Scientist: This site on TolB mixes exposed hydrophobic side chains and backbone hydrogen-bonding groups with charged residues. How does a 91-residue minibinder cover the greasy parts without stranding the polar ones?

The target is: MYAIPVDGGEEAQLTNEPGLDDGPEFSPDGKHIWFNSVRSGLMQIYRMDAGGGNVTRMTHEESNNWFPHVSPDGQWIVYIAYKKGDVPPGSHPANKNVELRLMPAQGGPSLPLLSLFGGQGTINVNSWAPDSKKLAFVRYRVKP

The starting binder is: NNYYLLIFKIPPLLTPSIIVKMTIYISTENKDVLEDIEELYEEYEEEASKLPPDPKLHRALYQEFLEKMNEIIDEYAEQGDEIYIGIEIGQ

Structure prediction before any mutation:
Amino acid sequence: MYAIPVDGGEEAQLTNEPGLDDGPEFSPDGKHIWFNSVRSGLMQIYRMDAGGGNVTRMTHEESNNWFPHVSPDGQWIVYIAYKKGDVPPGSHPANKNVELRLMPAQGGPSLPLLSLFGGQGTINVNSWAPDSKKLAFVRYRVKP
Amino acid sequence: NNYYLLIFKIPPLLTPSIIVKMTIYISTENKDVLEDIEELYEEYEEEASKLPPDPKLHRALYQEFLEKMNEIIDEYAEQGDEIYIGIEIGQ
Repeated sequence: MYAIPVDGGEEAQLTNEPGLDDGPEFSPDGKHIWFNSVRSGLMQIYRMDAGGGNVTRMTHEESNNWFPHVSPDGQWIVYIAYKKGDVPPGSHPANKNVELRLMPAQGGPSLPLLSLFGGQGTINVNSWAPDSKKLAFVRYRVKP
Repeated sequence: NNYYLLIFKIPPLLTPSIIVKMTIYISTENKDVLEDIEELYEEYEEEASKLPPDPKLHRALYQEFLEKMNEIIDEYAEQGDEIYIGIEIGQ
């Protein structure tokens, strides 16, 4: 597991260990692991070799980026972005405005797809279709 | 109950690396949601057809459309509608 707690302690829970389902994800060919890290000062998306080497920062924009999901063909990443200043970098609270973003898996600028209210509940589950072309999600009332 | 479906294509967007082609699918039981989004989309598509081929201008217009579409969706969802959104990424 590469998602290391930010807290100097043992707190997988402090890095939101539920976020383990949200952070680390193998590429479809099993050769890479995609994960979140705050090591640059903002939450950003990183990739490393499955053996732990060649850690590479994949996102560079001024937002806190969470929950990368790799398309089945390995060519696309979808993730959510919290605007800088809306949340602490190590946090992904529910009931916040986020932006769903698409980027090439090999790196490069991202494209916004949709702005959503929901935070961590928005794409906790990988929503890519097997053909690597379709994403699906539902919008409904999440608060009274 | 019947679900209604609206399908529309985003005018192609250029990123520094690639051309992104998207098809948006919106399905819900409430036709009013789809009618409002379709009206908004028609305005967006017309505006996009008038813009110079400047990627930054087209991305900005797309972002404005997204924000307005999200406002429509959020208003109806607050009233209890369940709205399904699919996005297809093309080559």

Colleague: It begins with its strands and second helix against TolB's strands and loops. All structures and binding effects here are predictions, not measurements.

Scientist: Binder asparagine 70, on helix 2, lies against TolB's Ser115, while tyrosine 84, on strand 3, grazes Phe137 and Val138. Asparagine 70 to aspartate with tyrosine 84 to tryptophan: keep or toss?

Colleague: Either; predicted binding is about the same, so the start remains the current lead. Asp70 adds contact with TolB's Leu116 and a salt bridge to Arg139, while Trp84 finds no steady partner.

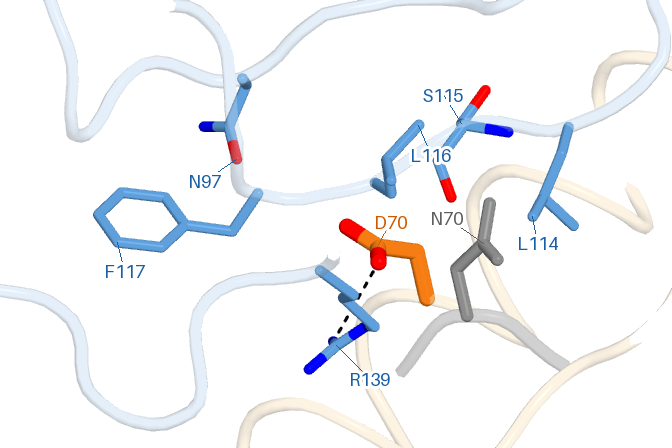
Asparagine 70 to aspartate near Ser115 and Arg139, with the old side chain gray, the new orange and TolB's residues blue. Only one of the repeated predictions is pictured each time, with dashes for its possible hydrogen bonds; a bond that most other predictions lack is treated as absent in the text.

Scientist: Does glutamate 82 to lysine, in a loop brushing TolB's Arg139, strengthen or weaken binding?

Colleague: Neither, by prediction, so it is left out. Lys82 rests on TolB's Val138 without evident benefit.

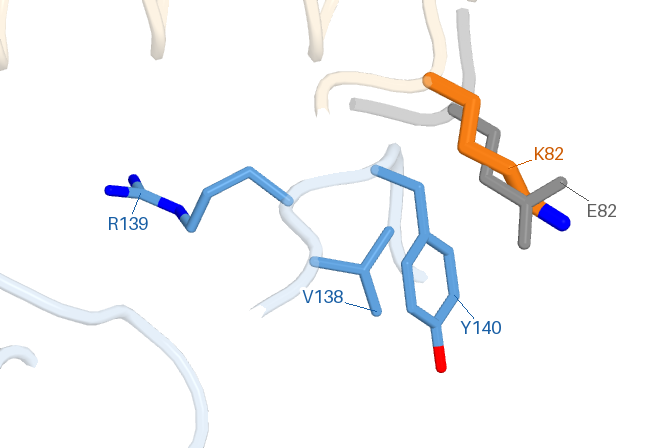
Glutamate 82 to lysine beside TolB's Val138, Arg139 and Tyr140.

Scientist: Isoleucine 73 to glutamine changes a helix 2 residue with no steady target contact. Stronger, weaker or no change?

Colleague: No change is predicted, and isoleucine stays, although Gln73 reaches TolB's Arg139.

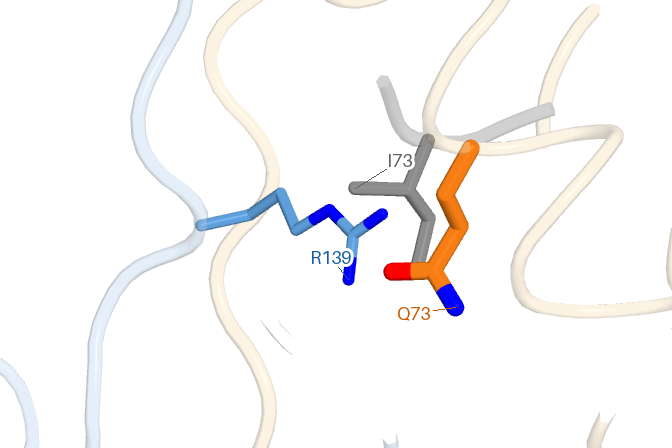
Isoleucine 73 to glutamine near TolB's Arg139.

Scientist: Arginine 59, also on helix 2, just skims TolB's Leu111. Is arginine 59 to isoleucine one to keep?

Colleague: Keep it; predicted binding improves, making this the current lead. Ile59 settles against TolB's Leu111 and Pro112, a nonpolar patch that probably suits a hydrocarbon better than a charge.

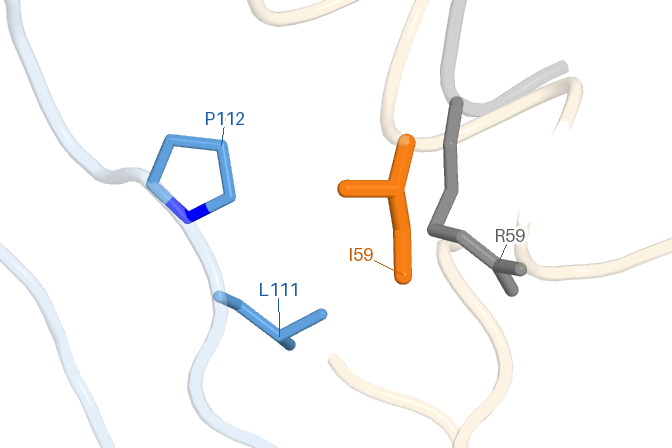
Arginine 59 to isoleucine beside TolB's Leu111 and Pro112.

Scientist: Binder Asn70 now touches TolB's Ser115 and Leu116. Does asparagine 70 to methionine strengthen or weaken binding?

Colleague: It is predicted to weaken it greatly, so asparagine stays. No reliable bound arrangement emerges to explain why, though the tolerance of aspartate suggests a preference for something short and polar.

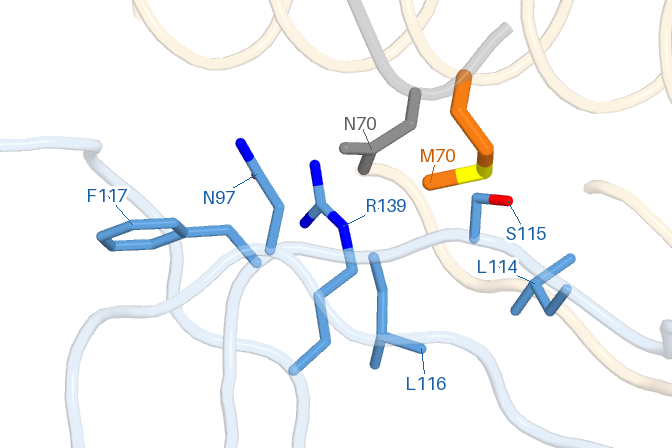
Asparagine 70 to methionine near TolB's Asn97, Ser115 and Leu116.

Scientist: How would you sort glutamate 78 to aspartate, where helix 2 grazes TolB's Lys143?

Colleague: Under no predicted change, so it isn't adopted. The shorter acid only brushes TolB's Arg141, Val142 and Lys143.

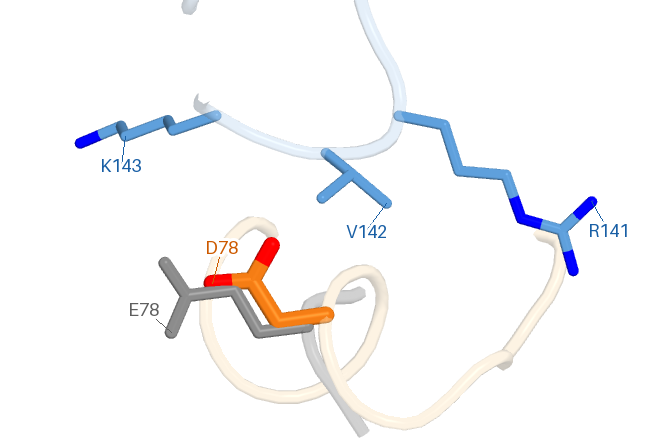
Glutamate 78 to aspartate near TolB's Arg141, Val142 and Lys143.

Scientist: Neighboring alanine 77 lightly touches TolB's Arg139 and Arg141. Alanine 77 to glutamate with glutamate 78 to lysine: keep or toss?

Colleague: Keep both; modelled binding improves. Glu77 forms a salt bridge with TolB's Arg139, Lys78 lies on Val142, and binder Ile83 gains a backbone hydrogen bond to Arg139. Charge pairing plausibly helps, but neither change can take sole credit.

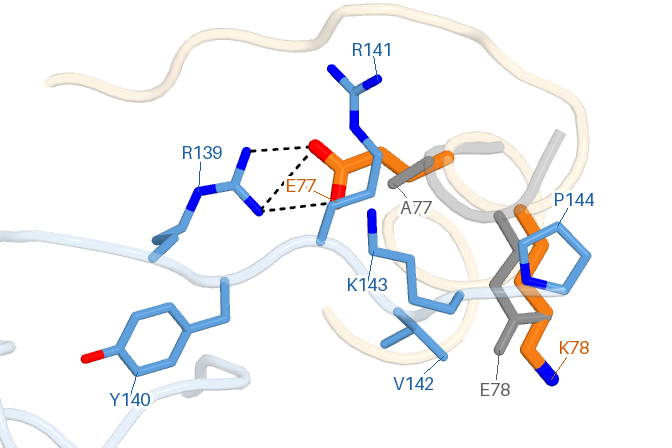
Alanine 77 to glutamate and glutamate 78 to lysine near TolB's Arg139 and Val142.

Scientist: Methionine 22, on strand 2, contacts TolB's Leu111 and Leu113; leucine 66, on helix 2, contacts Pro112 and Leu114. Does methionine 22 to isoleucine with leucine 66 to glutamate help or hurt?

Colleague: The pair is predicted to weaken binding and is dropped. Ile22 retains only Leu113. Glu66 hydrogen-bonds to TolB's Ser115 but sits near its Glu99, so repulsion may contribute, though the changes aren't separated.

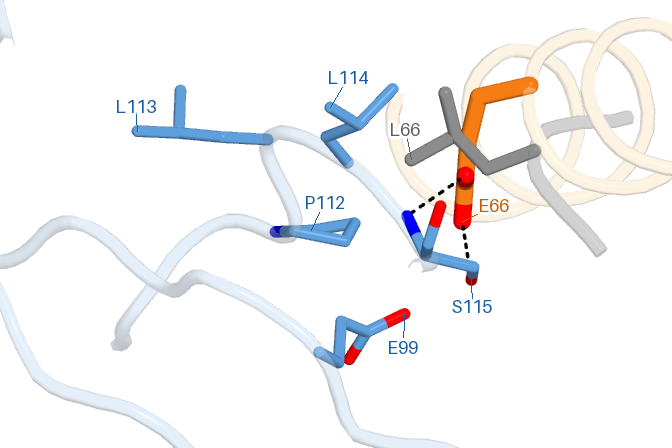
Leucine 66 to glutamate near TolB's Glu99, Leu114 and Ser115.

Scientist: Tyrosine 62, on helix 2, rests on TolB's Pro112 and hydrogen-bonds to the Leu113 backbone. Tyrosine 62 to methionine: stronger, weaker or unchanged?

Colleague: Far weaker in the prediction, so tyrosine stays. The variant has no dependable placement on TolB. Methionine lacks both the ring and the hydroxyl, and either loss could matter.

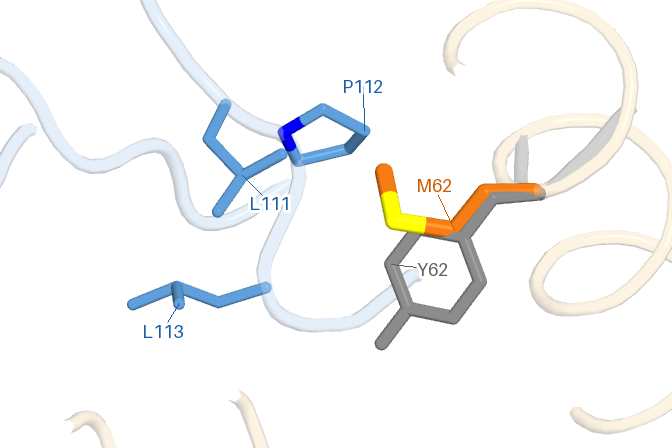
Tyrosine 62 to methionine, overlaid on the earlier design's pose, near TolB's Leu111, Pro112 and Leu113.

Scientist: Glutamine 63, on helix 2, hydrogen-bonds to TolB's Glu99; isoleucine 87, on strand 3, touches Leu114 and Phe137. Keep or toss glutamine 63 to glutamate with isoleucine 87 to leucine?

Colleague: Either; computed binding holds level, and the current lead stands. Glu63 pairs with TolB's Arg101 but remains near Glu99, perhaps offsetting attraction with repulsion. Leu87 shifts to TolB's Leu113.

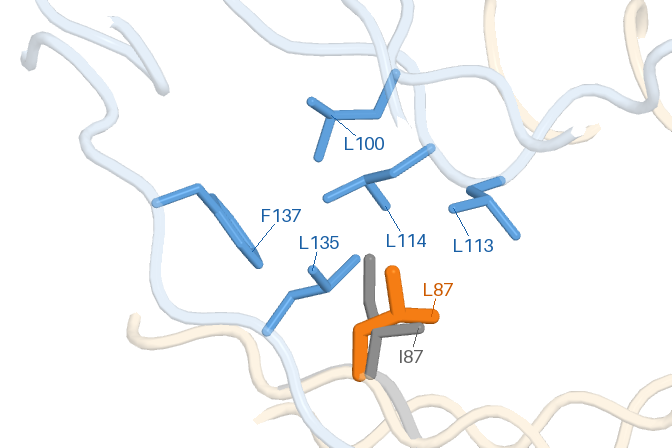
Isoleucine 87 to leucine among TolB's Leu113, Leu114 and Phe137.

Scientist: Does threonine 15 to valine, where strand 1 skims TolB's Pro109, strengthen or weaken binding?

Colleague: Neither is predicted, so threonine stays. Val15 sits against TolB's Pro109 and Leu111, but the added contact brings no clear gain.

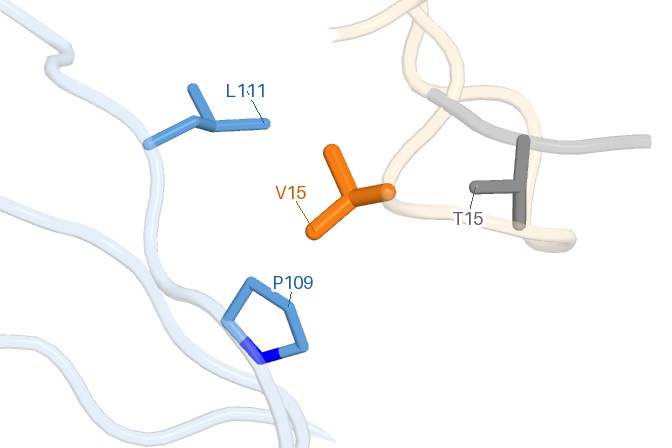
Threonine 15 to valine near TolB's Pro109 and Leu111, with the old binder overlaid on the new pose.

Scientist: In the current lead, Asn70 hydrogen-bonds to TolB's Asn97 besides touching Ser115 and Leu116. Where does asparagine 70 to threonine fall?

Colleague: Among the weaker predicted binders, so it is dropped. Thr70 bonds to TolB's Ser115 backbone instead of Asn97. Being small and polar seems insufficient; the shape shared by asparagine and aspartate may matter.

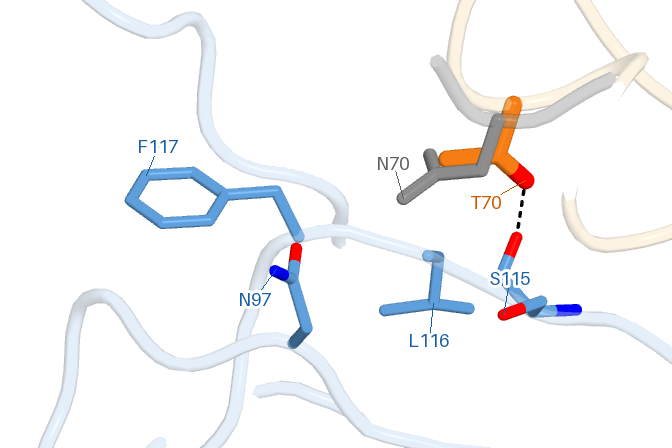
Asparagine 70 to threonine near TolB's Asn97, Ser115 and Leu116.

Scientist: Aspartate 74, on helix 2, leans on TolB's Val142. Aspartate 74 to glutamine: keep or toss?

Colleague: Keep; predicted binding improves. Gln74 hydrogen-bonds to TolB's Asn97 and meets Phe117, probably because the longer, neutral side chain reaches farther and sits more comfortably beside a ring.

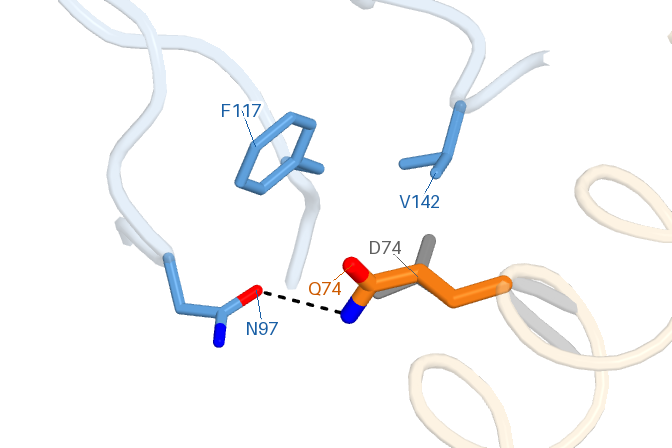
Aspartate 74 to glutamine near TolB's Asn97, Phe117 and Val142.

Scientist: Proline 12, on strand 1, has no steady partner, and methionine 22 now touches TolB's Leu113. Does proline 12 to valine with methionine 22 to valine strengthen or weaken binding?

Colleague: It is predicted to strengthen it, and both join the current lead. Val12 reaches TolB's Leu111, while Val22 keeps Leu113. Binder Leu14 gains TolB's Trp76, Pro104 and Pro109 as binder Leu13 and Ile18 lose contacts. The strands may settle more snugly, through either change or both.

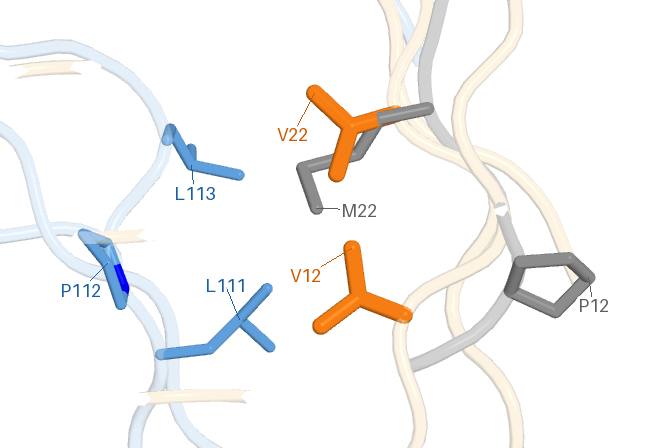
Proline 12 to valine and methionine 22 to valine near TolB's Leu111 and Leu113.

Scientist: Binder Leu66 spans TolB's Pro112 to Leu114, and binder Gln74 touches Asn97, Phe117 and Val142. Leucine 66 to isoleucine with glutamine 74 to aspartate: stronger, weaker or unchanged?

Colleague: Weaker, as modelled, so neither carries forward. Ile66 keeps those partners and adds Ser115, but Asp74 retains only Val142. Undoing the favorable glutamine is a likely cause, though isoleucine may contribute.

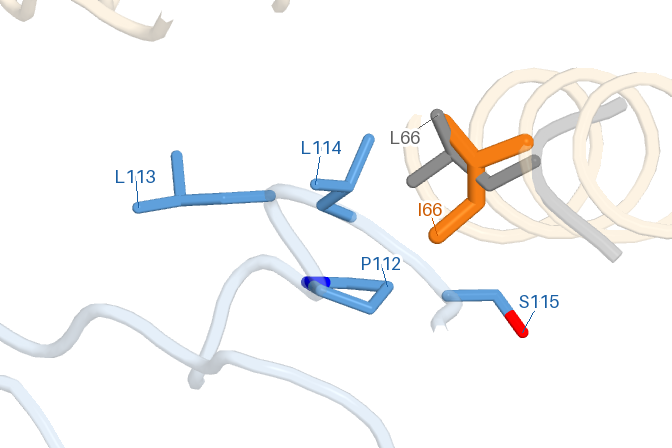
Leucine 66 to isoleucine along TolB's Pro112 to Ser115.

Scientist: Binder Ile87 touches TolB's Leu114 and Phe137, and its backbone pairs with Leu135. Keep or toss isoleucine 87 to glutamine?

Colleague: Toss; predicted binding worsens. Gln87 gives up those contacts and hydrogen-bonds to TolB's Leu113 backbone. Leucine also shifts toward Leu113 without apparent harm, so the likelier problem is a polar amide in greasy surroundings.

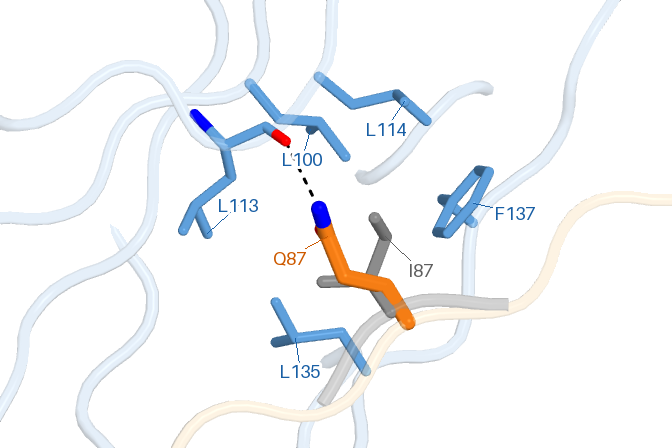
Isoleucine 87 to glutamine among TolB's Leu113, Leu114, Leu135 and Phe137.

Scientist: Isoleucine 85, on strand 3, contacts TolB's Leu114, Phe137 and Arg139. Does isoleucine 85 to leucine strengthen or weaken binding?

Colleague: Neither; predicted binding is similar, and isoleucine stays. Leu85 loses Phe137 but keeps the other two, which apparently suffices.

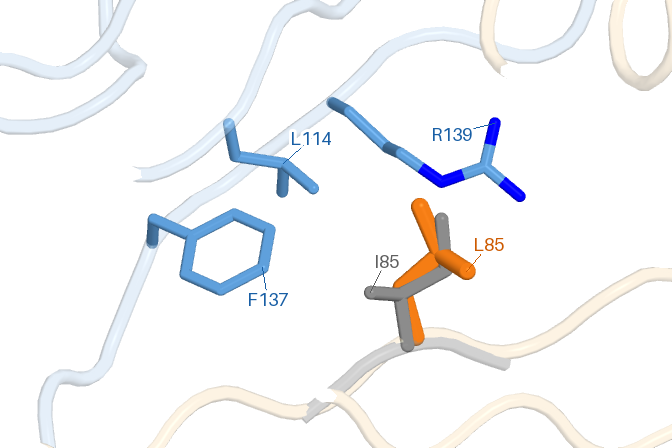
Isoleucine 85 to leucine beside TolB's Leu114, Phe137 and Arg139.

Scientist: Which design comes out best overall?

Colleague: The one combining proline 12 to valine, methionine 22 to valine, arginine 59 to isoleucine, aspartate 74 to glutamine, alanine 77 to glutamate and glutamate 78 to lysine. It is predicted to bind far better than the start, with a confidently modelled interface.

Its sequence is: NNYYLLIFKIPVLLTPSIIVKVTIYISTENKDVLEDIEELYEEYEEEASKLPPDPKLHIALYQEFLEKMNEIIQEYEKQGDEIYIGIEIGQ

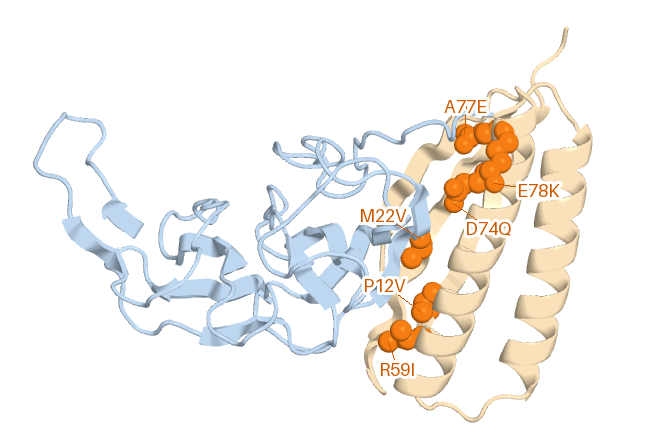
The final complex, with TolB pale blue, the binder pale orange and side chains that differ from the start as orange spheres.

Scientist: So what does this target want from a binder?

Colleague: The predictions favor hydrophobic cover over TolB's Leu111 to Leu114, supplied by binder Val12, Leu14, Val22, Ile59, Tyr62 and Leu66. Strand 3 adds aliphatic side chains at 85, 87 and 89, with backbone pairing to TolB's Lys133 and Leu135. Farther along helix 2, they favor polar partners: Asn70 and Gln74 for TolB's Asn97, and Glu77, introduced together with Lys78, for its Arg139.

On the binder, they disfavor methionine at 62, methionine or threonine at 70, glutamine at 87, a return to arginine at 59 or aspartate at 74, and possibly an acid at 66. An extra contact or salt bridge does not by itself promise stronger predicted binding.